# A minibinder against the strands of mouse ALKBH6

The binder covers a largely hydrophobic surface of β-strands, bordered by arginines, on the Fe2OG dioxygenase domain of the mouse probable RNA/DNA demethylase ALKBH6. This 71-residue minibinder lays two helices across the surface, while a loop and a strand hydrogen-bond to the target's backbone.

Target sequence: PANHVLVNQYLPGEGIMPHEDGPLYYPTVSTISLGSHTVLDFYEPRQPDDDVPMEQPRPPQRPITSLLVEPRSLLVLRGTAYTRLLHGISATRVDELDATSLPPNATACKSALPGAHLVRGTRVSLTIRRVP

Starting binder: LILRMADGSTYTLEDIEKMSPDELMDLYARLAMENAGKELSPEEVEFLDAMIEKIAEKSDNFLFIDDDDDQ

Computed backbone of the complex, before any changes:
Amino acid sequence: PANHVLVNQYLPGEGIMPHEDGPLYYPTVSTISLGSHTVLDFYEPRQPDDDVPMEQPRPPQRPITSLLVEPRSLLVLRGTAYTRLLHGISATRVDELDATSLPPNATACKSALPGAHLVRGTRVSLTIRRVP
Amino acid sequence: LILRMADGSTYTLEDIEKMSPDELMDLYARLAMENAGKELSPEEVEFLDAMIEKIAEKSDNFLFIDDDDDQ
């Protein structure tokens, strides 16, 4: 059903593993964030793991981009961001903004100064997935 | 067409056109919280679409991600 409402609560230090939001038929997912900021990370879809040789040290997978999601913001996902990328939230309590890797939306965020320490509080997300 | 909330308040689409971004986010939040874990009716979806459209027009706190996959 395309009109489902999802309400989630994230305490400081809670996150969610990278995942897809649902069927490829959803044209739009909208989320309002309340209570606290978070950083939403986007990842390339996982390659088939059958090709990975034996257990080897490898660098931690890094997101291809991230968004600073401020409280009382509306996020709308469509297109490739919705249909192809995985997204997740790291399980940290403090987001330290690095001058070399600021979220692309940093210019729209007053709290996104390089070197800022953003302490996570309790966040509630209100997500609605729908299809026309 | 009328949106009726659990507290008895009602809204028309004209009301949505006139509301501030903060009021619209509050209404979105109320609608979502009242319907947690449920599906919205077609009428509620129409109001939701109107609220999102107006927030996008009026709010500085709107994030829209729509990237084409160029292959």

All structures and changes in binding here are computed, with none measured. Each design mutates the current lead, initially the starting binder, and is compared with it.

## The binder's loops and pairing strand

Design 1 combines L40G, F62M and D66G. Binder Leu40 rests on target Val5 and Ile128, Phe62 on Leu74 and Val76, and Asp66 on Arg78. When introduced into this binder, the mutations are predicted to impair binding. No reliable pose emerges, but the glycines may remove packing and loosen the loops.

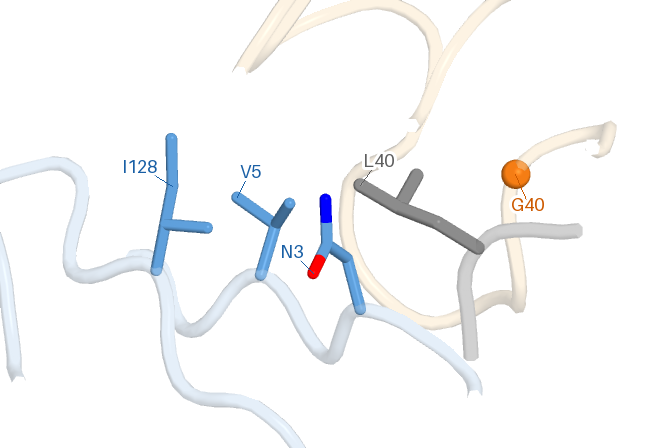
L40G beside target Asn3, Val5 and Ile128, with the old side chain gray, the new one orange and target residues blue. Throughout, dashed lines are the polar contacts of just the one model drawn; only those that persist from model to model count as bonds in the text.

Design 2 makes M33F, G37I and F62I. Binder Met33 contacts target Val7 and Leu126, Gly37 shares a backbone hydrogen bond with Val5, and Phe62 covers Leu74 and Val76. In this variant, the modelled interaction is greatly weakened. The new contacts are uncertain; branched isoleucine may resist a loop shape that glycine allows.

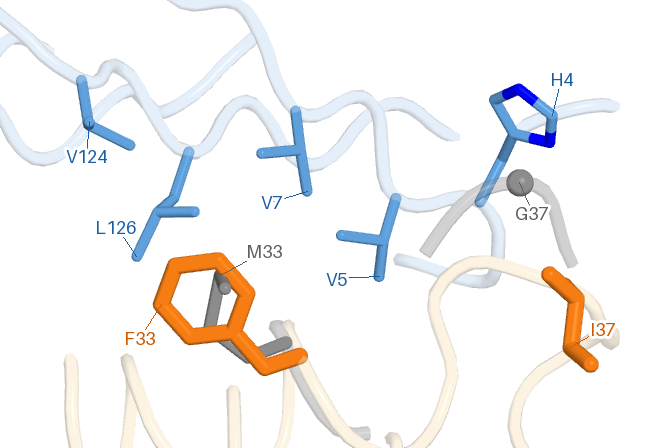
M33F and G37I near target Val5, Val7, Val124 and Leu126.

## The patches around target Ile32 and Leu67

Design 3 carries M25D, A32Y, K38Y and I65M. Binder Met25 touches target Ile32, Arg72 and Ser73, Ala32 meets Leu126, Lys38 pairs with the Val5 backbone, and Ile65 sits against Leu67, Leu77 and Ala81. Predicted affinity afterwards is sharply reduced. The binder cannot be placed confidently, though a charge against hydrophobic surface or crowding by tyrosine could contribute.

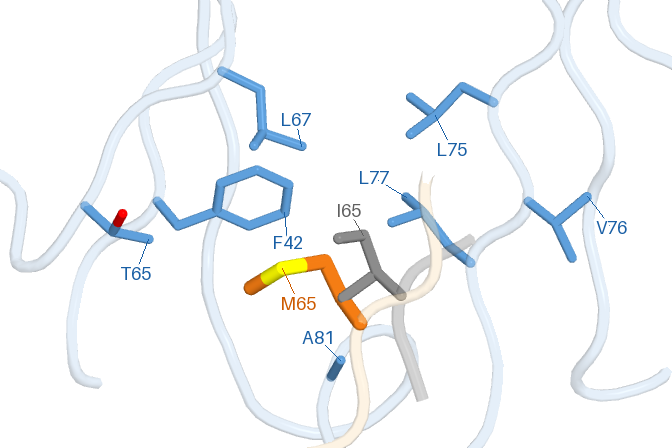
I65M among target Phe42, Leu67, Leu77 and Ala81.

Design 4 introduces M25S, Y28H, I55F and I65W. Binder Met25 and Ile65 occupy the patches just described, and Ile55 touches target Leu74. Binder Tyr28 hydrogen-bonds to target Ser30 and Leu126 while lying against Ile32, Leu126 and Ile128. The computed binding call is a loss. The pose is unresolved, but histidine may be too short to reproduce tyrosine's hydrogen bonds.

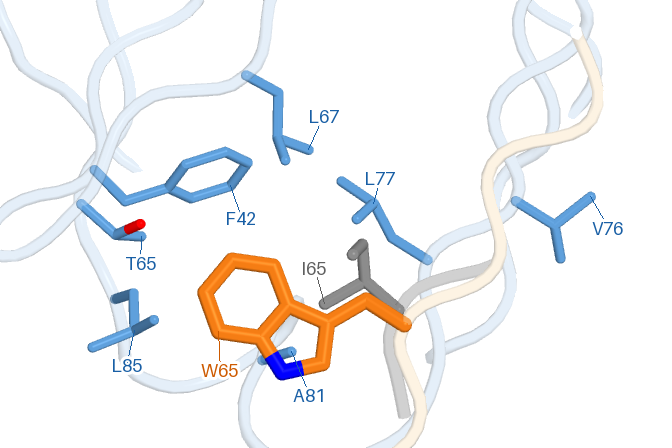
I65W beside target Phe42, Leu67, Leu77 and Leu85.

Design 5 makes M25I, L48V and F64V. Binder Met25 lies on the target's Ile32 patch, Leu48 on Ile128, and Phe64 on Val76 and Arg78. Together, the mutations improve predicted binding, and this becomes the current lead. Binder Ile25 keeps target Ile32 and Arg72, Val48 keeps Ile128, Val64 only grazes Val76, and Ile52 gains Ser30. Compact side chains may let the binder settle closer, though no mutation is isolated.

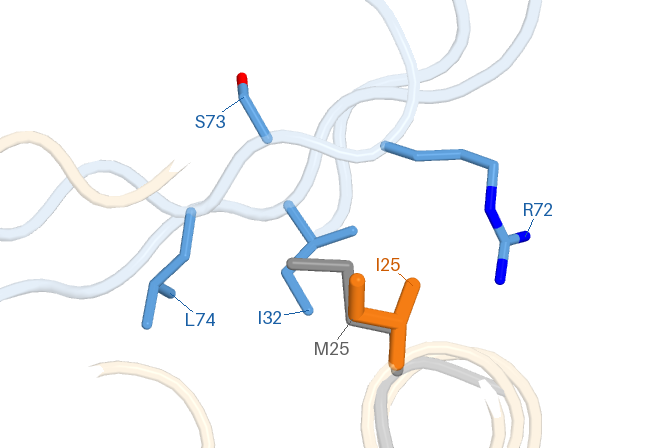
M25I with target Ile32, Arg72, Ser73 and Leu74.

## Along target Leu74 to Arg78

Design 6 combines A29I, E39G and L63Y. Binder Ala29 skims target Leu34 and Leu126, Glu39 touches Ala2, and Leu63 contacts Leu75 and Asn105. In this variant, the predicted interaction is weakened. Binder Ile29 reaches target Ile32, Leu34 and Leu126, Gly39 brushes His4, and Tyr63 turns to Ser73 and Ala108. Binder Tyr28 loses its packing against target Leu126, so the larger Ile29 may be crowding it.

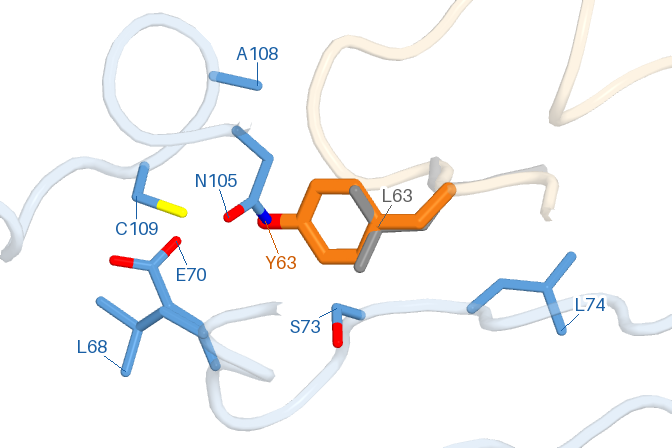
L63Y near target Ser73, Leu74, Asn105 and Ala108.

Design 7 makes F62L alone, where the ring covers target Leu74 and Val76. Expected affinity is essentially unchanged, and the current lead stays. Leucine retains only the Leu74 contact, suggesting that an aromatic ring is dispensable here.

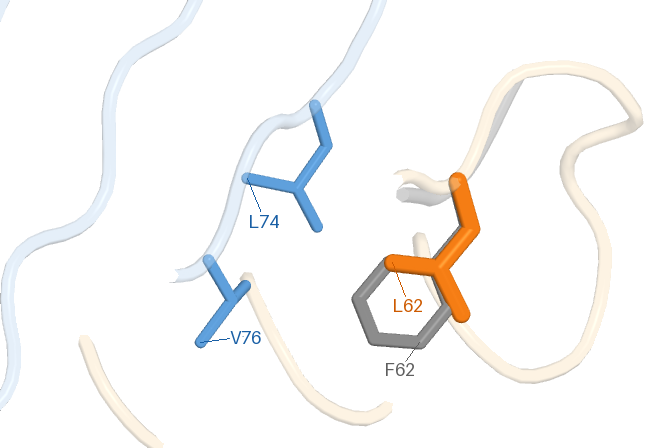
F62L beside target Leu74 and Val76.

Design 8 carries D22W, I25Q, V64W and D67V. Binder Asp22 forms a salt bridge with target Arg72, Ile25 contacts Ile32 and Arg72, Val64 grazes Val76, and Asp67 meets Thr80. The predicted binding call is a large loss. There is no dependable pose, but removing a salt bridge and making position 25 polar are plausible costs.

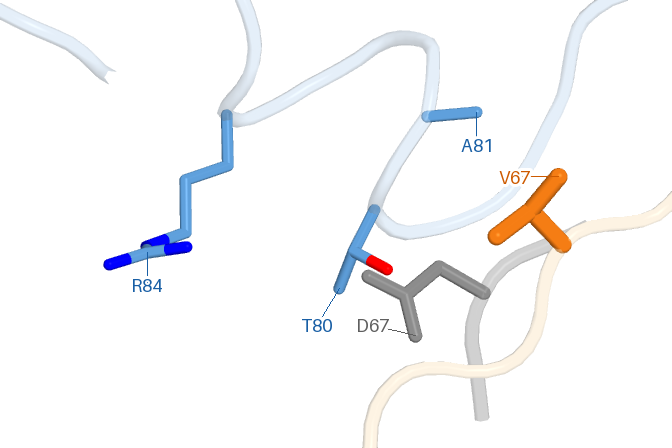
D67V with target Thr80, Ala81 and Arg84.

Design 9 introduces M33F, F62S, L63Y and I65F. Binder Met33 contacts target Val7 and Leu126, Phe62 covers Leu74 and Val76, Leu63 meets Leu75 and Asn105, and Ile65 sits among Phe42, Leu67, Leu75 and Leu77. In this binder, the set improves modelled binding, and all four mutations enter the current lead.

Binder Phe33 adds target Leu34 and Val124, Tyr63 adds Leu67, and Ser62 keeps only Leu74. Binder Phe65 gives up target Leu75 but gains Thr65, Ala81 and Leu85, with backbone pairing intact. The rings probably cover the hydrophobic surface more fully, although their individual contributions are unknown. M33F and L63Y also appear in earlier losing designs, so a group's result need not apply to each member.

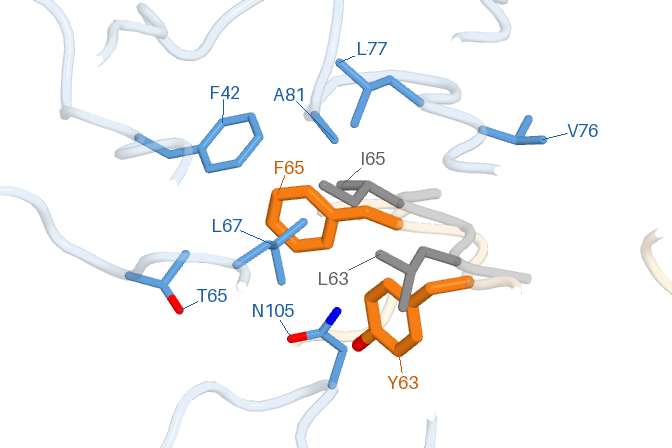
I65F and L63Y among target Phe42, Leu67, Leu77, Ala81 and Asn105.

## The rims near target Val5 and Arg78

Design 10 makes K38N, at a lysine whose backbone bonds to target Val5. In this variant, the computed interaction is preserved, and the current lead stands. Asparagine makes the same bond, which presumably depends little on this side-chain swap.

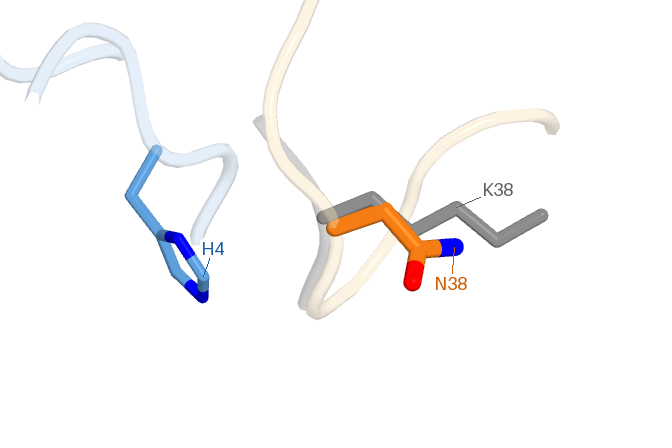
K38N beside target His4.

Design 11 makes D66M, at an aspartate lying against target Arg78. Predicted affinity is about the same, and the mutation is not kept. Methionine holds that contact while binder Asp67 loses target Leu85, suggesting that position 66 needs no negative charge.

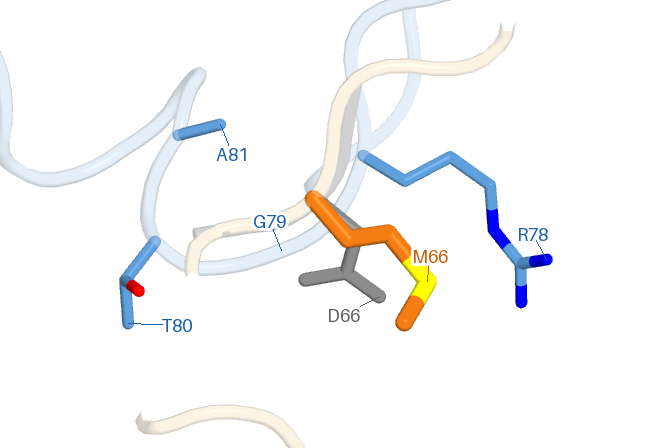
D66M near target Arg78, Gly79, Thr80 and Ala81.

Design 12 makes D66K at the same contact with target Arg78. The modelled binding call is no real change, so aspartate stays. Lysine only brushes target Arg78 and Ala81. Binder Asp69 gains a salt bridge to target Arg84 but approaches the like-charged Glu44, and binder Asp70 hydrogen-bonds to target Thr80. These shifts may cancel.

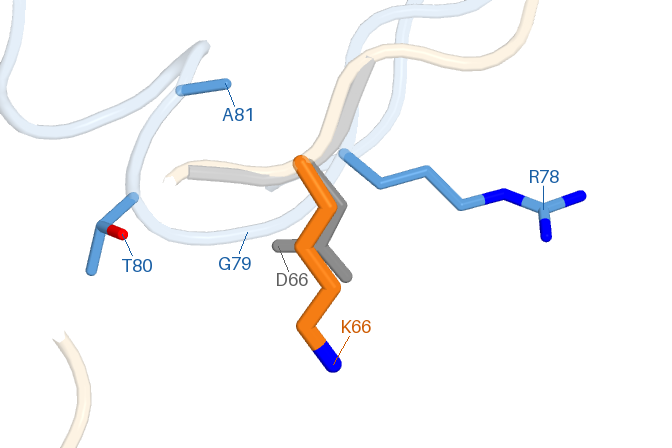
D66K near target Arg78, Gly79, Thr80 and Ala81.

Design 13 combines E39G, S62A and F65L. Binder Glu39 touches target Ala2 and His4, Ser62 meets Leu74, and Phe65 fills the Leu67 patch. When introduced together, they have little predicted effect and are not retained. Binder Gly39 makes only faint contacts, Ala62 keeps target Leu74, and Leu65 keeps Phe42, Leu67 and Leu77, which may suffice here. Binder Asp67 trades its contacts with target Arg84 and Leu85 for a hydrogen bond to Ala81.

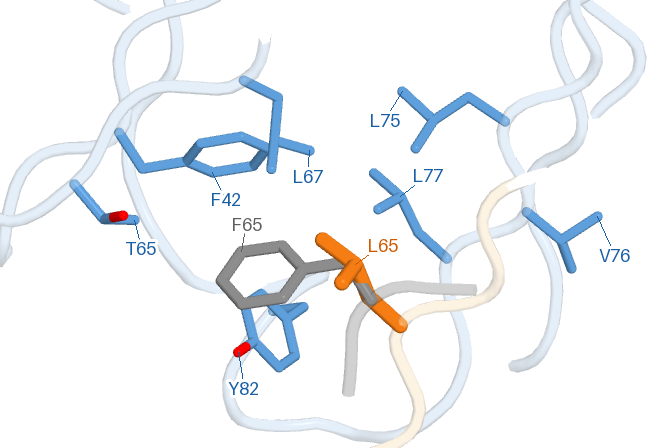
F65L among target Phe42, Thr65, Leu67 and Leu77.

## The binder's helices and their neighbours

Design 14 makes A56M, at a helix alanine just within reach of target Leu74. In this variant, the predicted interaction is strengthened, and it becomes the current lead. Methionine touches target Leu74 and Val76 only lightly, so the contacts do not explain the gain.

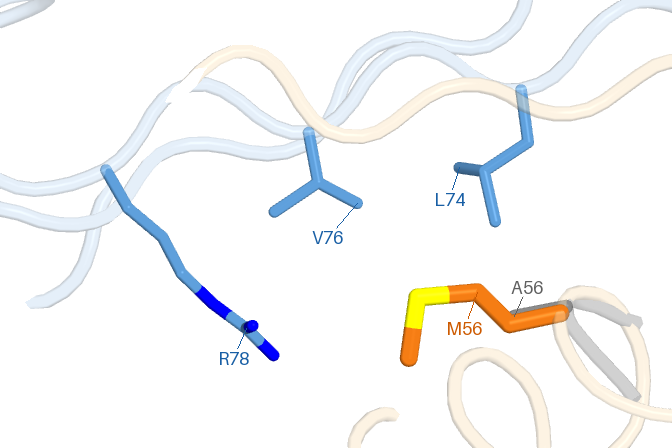
A56M beside target Leu74, Val76 and Arg78.

Design 15 carries I25N, A32V and D66S. Binder Ile25 contacts target Ile32 and Arg72, Ala32 meets Leu126, and Asp66 meets Arg78. Computed affinity afterwards is reduced. Binder Asn25 loses target Arg72, Val32 adds Val5 and Ile128, and Ser66 keeps Arg78. Nearby, binder Phe33 loses target Val124 and Ala36 loses Val7. Valine may wedge the helix away, and polar asparagine may suit its patch poorly.

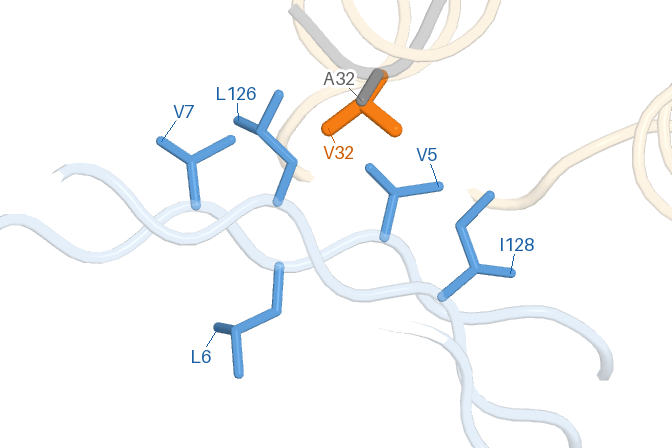
A32V with target Val5, Val7, Leu126 and Ile128.

Design 16 introduces E39G, M51I and D60P. Binder Glu39 skims target Ala2, Asn3 and His4, Met51 has no lasting target contact, and Asp60 grazes target Ala108. The predicted binding call is no appreciable change, leaving the current lead in place. Binder Asn35 gains target Val5 and Ile52 gains Leu74, but the mutated residues remain peripheral, which may explain the result.

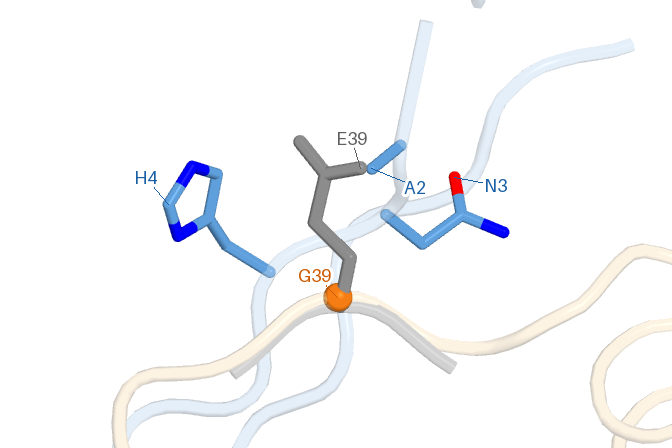
E39G beside target Ala2, Asn3 and His4.

Design 17 combines I25M, K38E, V64L and F65L. Binder Ile25 contacts target Ile32 and Arg72, Lys38 pairs with Val5, Val64 now rests on Arg78, and Phe65 fills the Leu67 patch. In this binder, the mutations impair predicted binding. Binder Met25 adds target Ser73, Glu38 keeps its backbone bond, and Leu64 adds target Val76. Binder Leu65, however, loses target Thr65, Leu67 and Leu85. That thinner packing may contribute, but design 13 tolerates F65L, so the accompanying mutations probably matter.

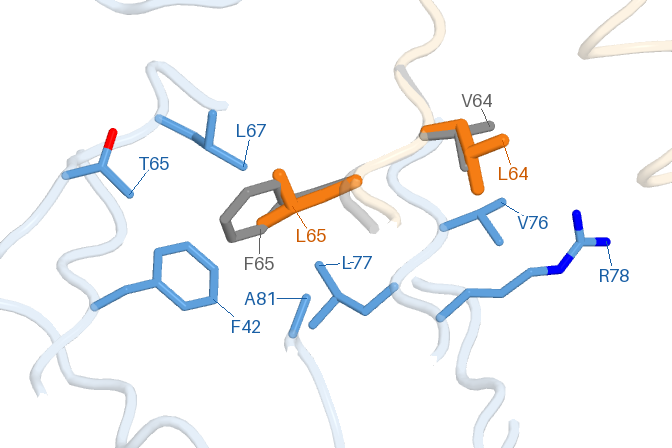
F65L and V64L among target Phe42, Leu67, Val76, Leu77 and Arg78.

## The whole interface

Design 14 is the best overall, with a confidently modelled interface and far better predicted binding than the start. It carries M25I, M33F, L48V, A56M, F62S, L63Y, F64V and I65F.

Final binder: LILRMADGSTYTLEDIEKMSPDELIDLYARLAFENAGKELSPEEVEFVDAMIEKIMEKSDNSYVFDDDDDQ

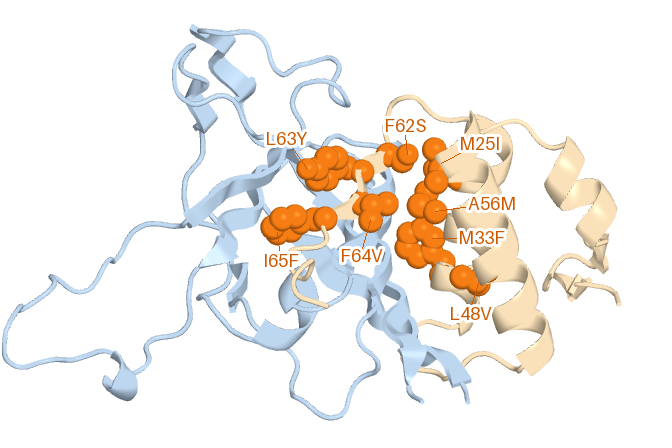
The final complex, with the target pale blue, the binder pale orange and side chains that differ from the start as orange spheres.

The predictions favor hydrophobic packing built around backbone pairing: binder positions 37, 38 and 40 with target Val5 and Asn3, and positions 61, 63 and 65 with target Leu74, Val76 and Arg78. The favored binder keeps the hydrogen-bonding Tyr28, and its Asp22, Asp26, Asp49 and Asp67 face target arginines. It has branched hydrophobic residues at 25, 48 and 64 and aromatics at 33, 63 and 65, each supported only in combination. Met56 is the one predicted gain shown alone.

Binder position 62 can accept smaller side chains, and 66 tolerates a change of charge. The predictions argue against polar residues at 25, extra bulk at 29, 32 or 37, tryptophan on the pairing strand, and replacing Asp22, Tyr28 or Leu40, although each warning comes from designs with several mutations.